# A nanobody against a DUF402 protein

Our target is a DUF402 domain-containing protein from Chloroflexota, possibly just one domain of it: MRDVRDLSPDPADEPTFTVHKLDSNGRETWRYQGKVLQHSAERLVLEAFFDREDRLFHGMPLCKGDRFIETYYTGQWYNIFEIHGRGDDQLRGWYCNIAKPAVIRGDGLSYVDLALDLLVFPDGRQLILDEDEFCALRLTEEERWSALAALAELRGQFAGSSK

We start from this nanobody: QLQLVESGGGLVQAGGSMRLSCAASGTISSLQLGWHRQAPGKQRELVAKIIGGSASADDSVKGRFTISRDNTKNTVYLQMNSLKVEDTAVYYCAAIEVREDYKLYWGQGTQVTVSS

Predicted structure:
Amino acid sequence: MRDVRDLSPDPADEPTFTVHKLDSNGRETWRYQGKVLQHSAERLVLEAFFDREDRLFHGMPLCKGDRFIETYYTGQWYNIFEIHGRGDDQLRGWYCNIAKPAVIRGDGLSYVDLALDLLVFPDGRQLILDEDEFCALRLTEEERWSALAALAELRGQFAGSSK
Amino acid sequence: QLQLVESGGGLVQAGGSMRLSCAASGTISSLQLGWHRQAPGKQRELVAKIIGGSASADDSVKGRFTISRDNTKNTVYLQMNSLKVEDTAVYYCAAIEVREDYKLYWGQGTQVTVSS
Repeated sequence: MRDVRDLSPDPADEPTFTVHKLDSNGRETWRYQGKVLQHSAERLVLEAFFDREDRLFHGMPLCKGDRFIETYYTGQWYNIFEIHGRGDDQLRGWYCNIAKPAVIRGDGLSYVDLALDLLVFPDGRQLILDEDEFCALRLTEEERWSALAALAELRGQFAGSSK
Repeated sequence: QLQLVESGGGLVQAGGSMRLSCAASGTISSLQLGWHRQAPGKQRELVAKIIGGSASADDSVKGRFTISRDNTKNTVYLQMNSLKVEDTAVYYCAAIEVREDYKLYWGQGTQVTVSS
């Protein structure tokens, strides 16, 4: 179990990080800020809130104000967003991006999105997204191996917990 | 449930050669294939791979290590030449099934020890 003291909310201002989402050509496609919940050399955990109109995303409800607990890794080819409903903090599921390892500089991080995503529902159902877009990317063979291995690892991690 | 079993490891003198084999329990022609190694105190690293039929080796071992396969025998090979003491590691065969479920399979590993 994680040490609660590392996530204490009270009373000091907690730092924020700017997240820079990049496409496979290194071009920034999105940016936002998140509140730092946990920070180590290997990973960064941020809290952010869904700031778009309510929608049904592949069967997962996403509502404005939903809380995202976002884990970024400096050594893994994925990040993991744990999504909670705004009113009751009920788990909606996980949205995992296959991406190059996050690069942390100062109060910002960047990651190169590789199109491929895994959506995981609370009942354990998994859905792989955007395979066609991934196959069309111009990746080196090393990058393609790493991305495919990362997706396979994530699928095993979530399937193992539901076995 | 694909199983991978490595063989061919052991003790070899620096400058020598060694060939590792990885026997698969099923068809490998559609798999992405790789060899990884893990030296004591280090993280596992990919050293050679076959992606979409194209074989290549990591820059750190380029020119010395060659991956190949025999689809009729369901076997993957790693030819290691001009071995150095720093090549000492446990070597793992890996396969990624990408057609349906994106599964990663690992062998149990085979020890390679390069003595000076």

The site is mostly helical. Target residues Trp145, Leu148, Ala149 and Leu151 offer hydrophobic surface, while Glu131, Glu141, Glu142 and Arg155 supply charge. Numbering runs sequentially along each chain, without an antibody scheme. Nothing here is measured: every structure and every effect on binding is a model's prediction.

## Around the target's Trp145

Our first candidate, A94Y, is predicted to be a far weaker binder than the starting design. The binder's Ala94, in CDR3, rests against target Trp145, and with tyrosine there the model finds no reliable binding pose. A large ring probably has no room.

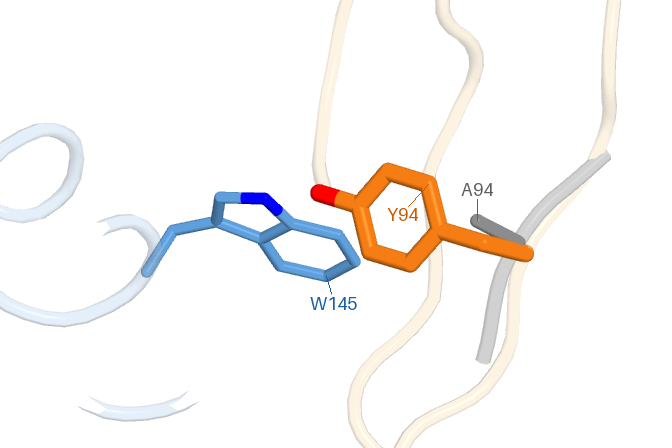
A94Y beside target Trp145, laid onto the earlier pose, with the old side chain gray, the new one orange and target residues blue. Here and below, any dashes link polar atoms that lie close in one sampled model; a bond that most other predictions lack is treated as absent in the text.

For G34N with I96D, the computed result is a large loss of binding. The binder's Gly34, in CDR1, only grazes target Trp145, but its CDR3 Ile96 lies against Trp145, Leu148 and Ala149. No convincing complex emerges. Burying a charge on that hydrophobic patch is plausibly costly, though we cannot separate the edits.

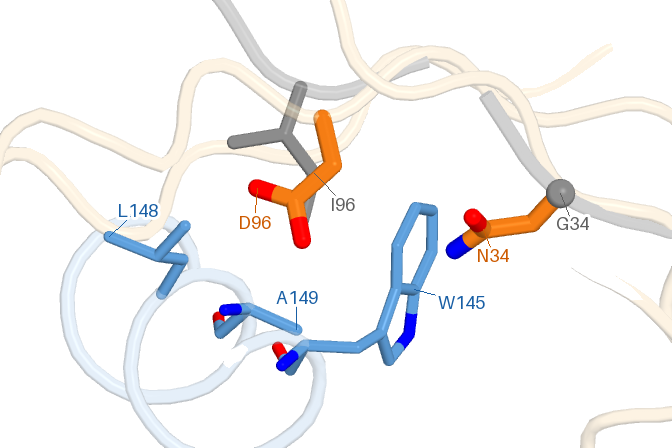
G34N and I96D laid onto the earlier pose, with target Trp145, Leu148 and Ala149.

Under S54K with A94F, the interface is expected to become weaker. The binder's Ser54, in CDR2, hydrogen-bonds to target Glu141, and we have no trustworthy placement for either new side chain. Another ring at position 94 suggests crowding again, but the lysine may contribute.

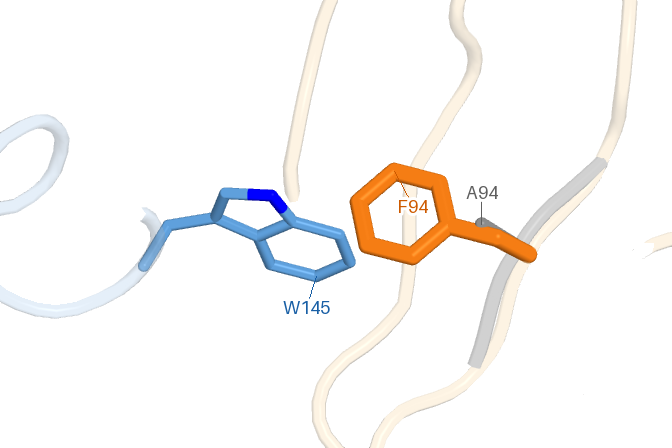
A94F laid onto the earlier pose, beside target Trp145.

## The CDR loops and the edges of the site

Honestly, I96V with K103H looks like a step backward in the prediction. Valine trims the side chain covering the target's hydrophobic patch, while histidine replaces a CDR3 lysine that just brushes target Ala152. The pose becomes uncertain, and either edit could be responsible.

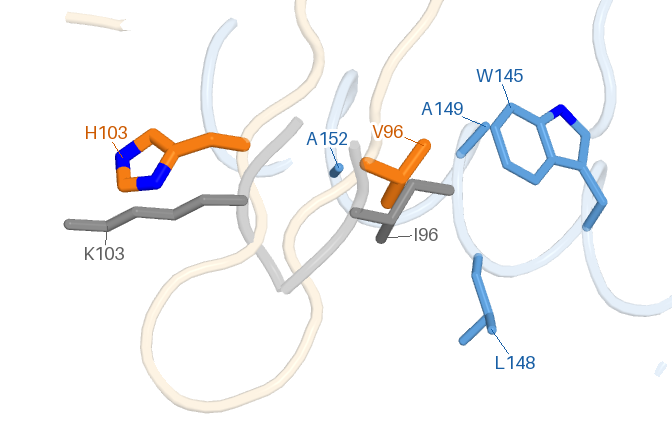
I96V and K103H with target Trp145, Leu148, Ala149 and Ala152.

Next, L33Y with D101E: one to drop, predicted to bind worse. The binder's Leu33, in CDR1, hardly reaches target Trp145, whereas its CDR3 Asp101 holds target Arg155 through a salt bridge and a backbone hydrogen bond. This candidate cannot be placed reliably. Glutamate keeps the charge, so its extra length or the tyrosine's bulk may be the trouble.

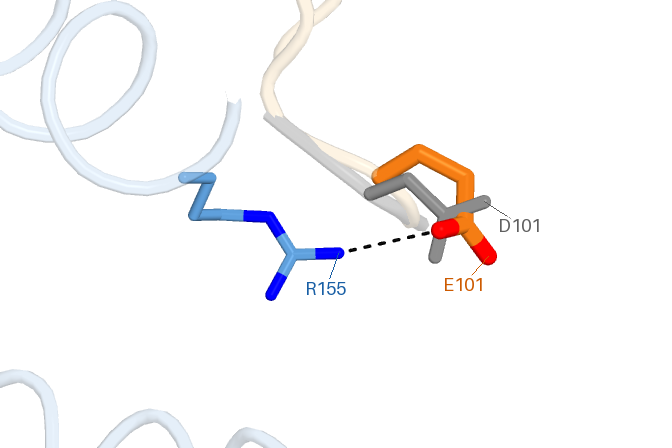
D101E beside target Arg155.

The I51D and Y102L candidate, still set against the start, is modelled as a weaker binder. The binder's Ile51, in CDR2, touches target Glu141 and Trp145. Its CDR3 Tyr102 spreads across target Ile128, Glu131, Leu148 and Leu151, hydrogen-bonding to Glu131. The new contacts are unresolved, but leucine lacks both ring and hydroxyl, which could account for some of the loss.

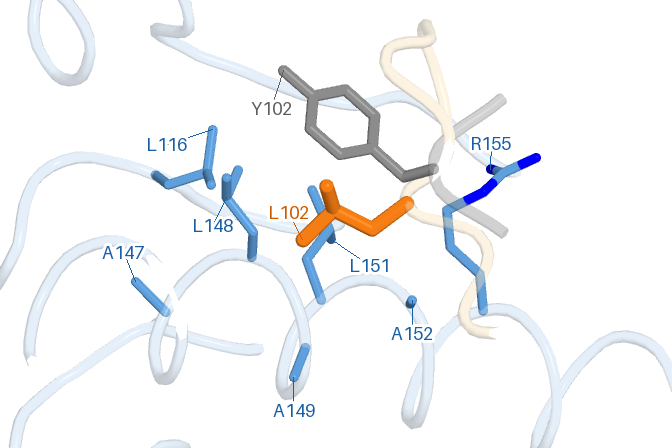
Y102L laid onto the earlier pose, with target residues including Leu148, Leu151 and Arg155.

For K103W alone, the result is a predicted loss of binding. The binder's lysine has only a glancing contact with target Ala152, yet tryptophan leaves the whole pose in doubt. So faint a contact does not explain why.

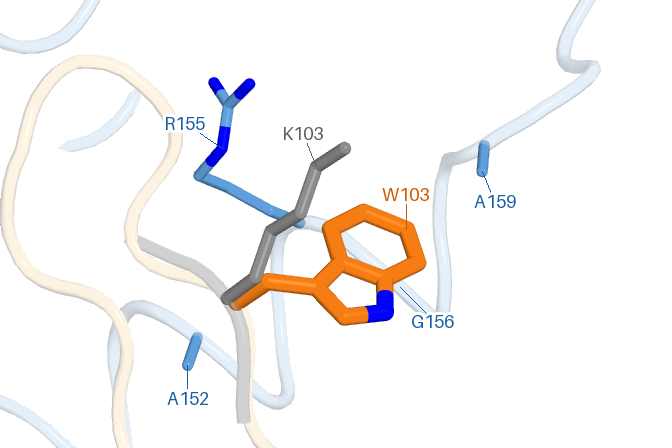
K103W with target Ala152, Arg155, Gly156 and Ala159.

## Near the target's Glu141 and Ala152

Under I51E, the interface is expected to become stronger, making this the best design so far. Glutamate gives up the isoleucine's packing and sits near target Glu141, where like charges should repel. But the neighbors adjust: binder Lys49 forms a salt bridge with Glu141, and in the framework His36 hydrogen-bonds to target Trp145 and Leu46 reaches target Glu142. These gains may outweigh the repulsion, along with the loss of Lys49's contact with Glu142 and Ser54's hydrogen bond.

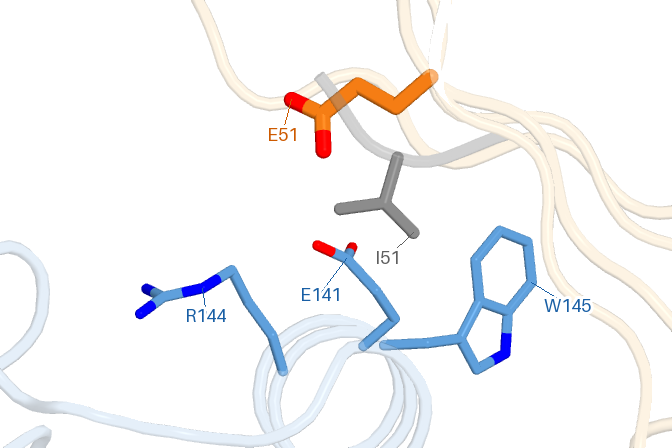
I51E with target Glu141, Arg144 and Trp145.

Added on top of I51E, K103Q looks like a step backward in the model. Glutamine skims target Ala152 just as lysine does. Elsewhere, binder Ser56 picks up a hydrogen bond to target Glu141 while Lys49 loses its salt bridge, possibly a poor trade.

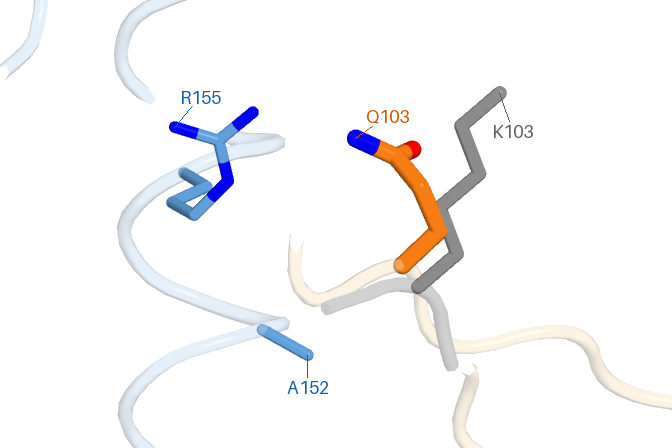
K103Q with target Ala152 and Arg155.

Now K103A: no predicted gain, no predicted loss, and we keep the lysine. Alanine makes the same faint contact with target Ala152. The positive charge therefore seems dispensable, and losing it is unlikely to explain the other results here.

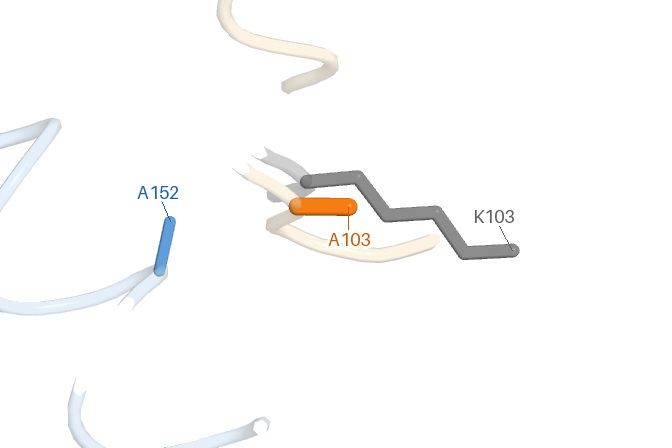
K103A beside target Ala152.

The K49M and A57R candidate, set against the best design so far, is predicted to be a far stronger binder, and we carry both CDR2 edits forward. Methionine gives up the salt bridge but lies against target Glu141, Glu142 and Trp145, while binder Ser56 gains a hydrogen bond to Glu141. Arg57, like the alanine before it, scarcely meets Glu142. A flexible nonpolar chain may suit the tryptophan, and arginine may complement the acidic surroundings from a distance, but neither edit is tested alone.

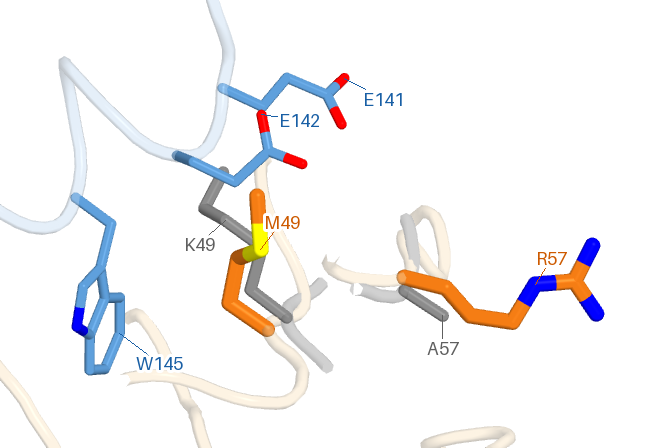
K49M and A57R with target Glu141, Glu142 and Trp145.

For K103F, the computed result is a loss relative to that new design. Phenylalanine remains only marginally in touch with target Ala152, and binder Leu104 gains a contact with target Glu153. These contacts do not account for the decline.

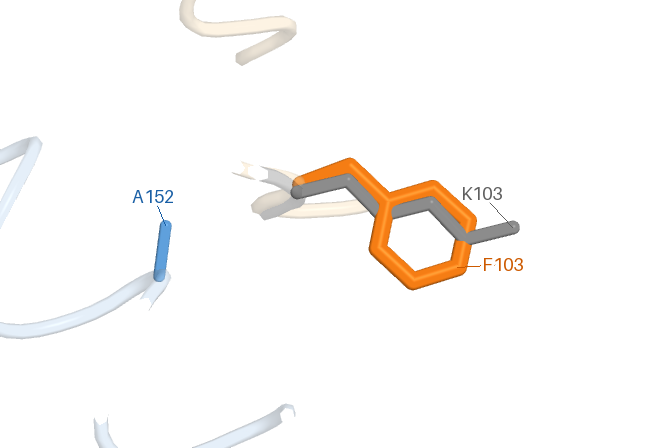
K103F beside target Ala152.

## Along the helix carrying Trp145 and Leu148

Under G53D with V98T, the interface is expected to become stronger, and both edits join the best design so far. Binder position 53, in CDR2, makes no lasting target contact before or after, and position 98, in CDR3, just grazes target Leu148 either way.

The changes lie elsewhere. Binder Ser54 regains its hydrogen bond to target Glu141, and Asp101 recovers a salt bridge to target Arg155 that has lapsed along the way. Binder Glu51 no longer sits close to Glu141, although Met49 loses its Glu142 contact and Ser56 its hydrogen bond. The pair may act indirectly, by shifting the loops.

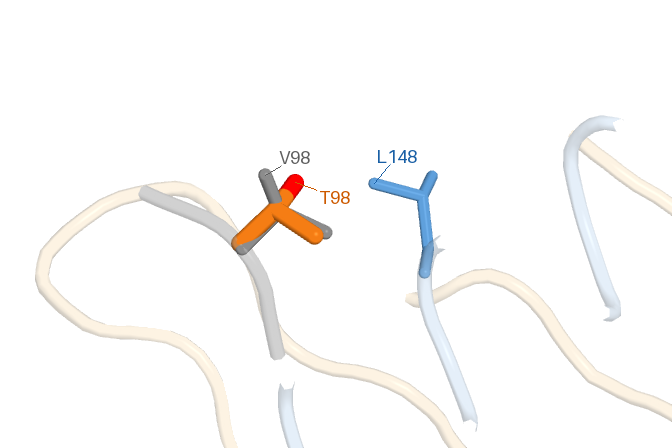
V98T beside target Leu148.

Honestly, S54R with Y102R looks like a large step backward in the prediction. Going in, binder Ser54 bonds to target Glu141, and Tyr102 has added target Ala152 and Arg155 to its original partners. With the arginines, no dependable pose remains. A positive charge among the target's leucines and beside Arg155 seems unfavorable, though position 54 may share the blame.

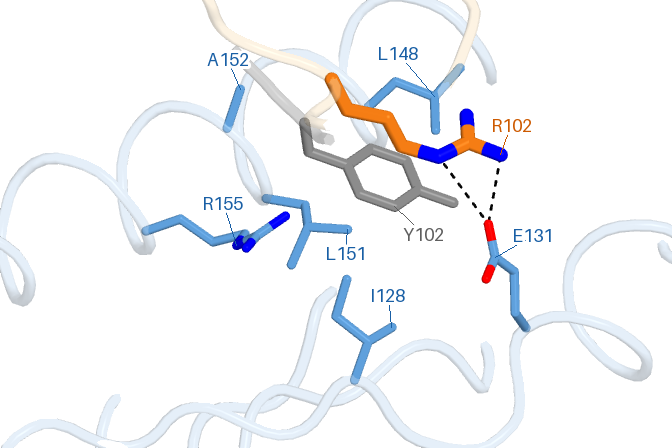
Y102R with target Ile128, Glu131, Leu148, Leu151, Ala152 and Arg155.

Then L33F: one to drop, modelled to bind worse. Both side chains make only a passing contact with target Trp145, so the interface offers no explanation. Since tyrosine here also appears in a losing candidate, a ring may disturb the nanobody's own packing.

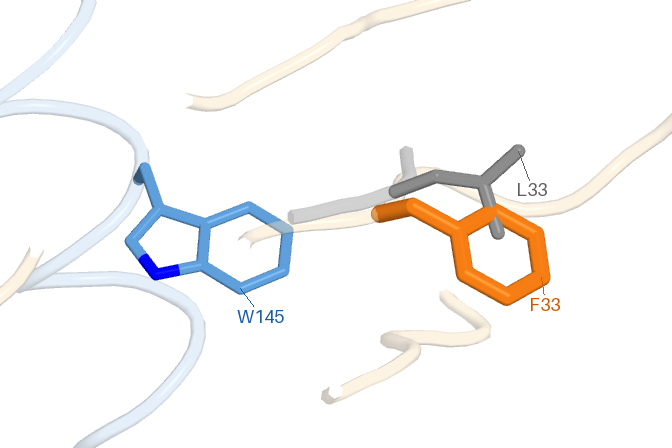
L33F beside target Trp145.

## The whole interface

The overall best carries K49M, I51E, G53D, A57R and V98T. Its modelled pose is confident, and it is predicted to bind far better than the start: QLQLVESGGGLVQAGGSMRLSCAASGTISSLQLGWHRQAPGKQRELVAMIEGDSASRDDSVKGRFTISRDNTKNTVYLQMNSLKVEDTAVYYCAAIETREDYKLYWGQGTQVTVSS

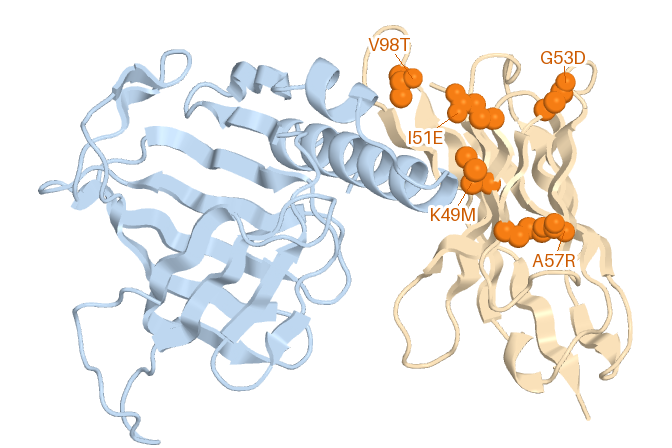
The final complex, with the target pale blue, the binder pale orange and side chains that differ from the start as orange spheres.

So what does this target want? The predictions favor a close fit around its Trp145, built from binder Gln32, a hydrogen-bonding His36, nonpolar Leu46, Met49 and Ile96, and a small Ala94, with Leu104 against nearby target Ala149. They favor keeping binder Tyr102, whose ring covers hydrophobic surface and which bonds to target Glu131, along with Asp101 opposite target Arg155 and Ser54 opposite target Glu141.

Every predicted gain involves CDR2: I51E alone, K49M together with A57R, and G53D together with the CDR3 edit V98T. The predictions argue against aromatic rings at binder positions 33, 94 and 103, and against glutamine at 103, where lysine or alanine serves. On evidence from paired edits only, they also discourage shrinking or charging Ile96 and replacing Ser54, Asp101 or Tyr102.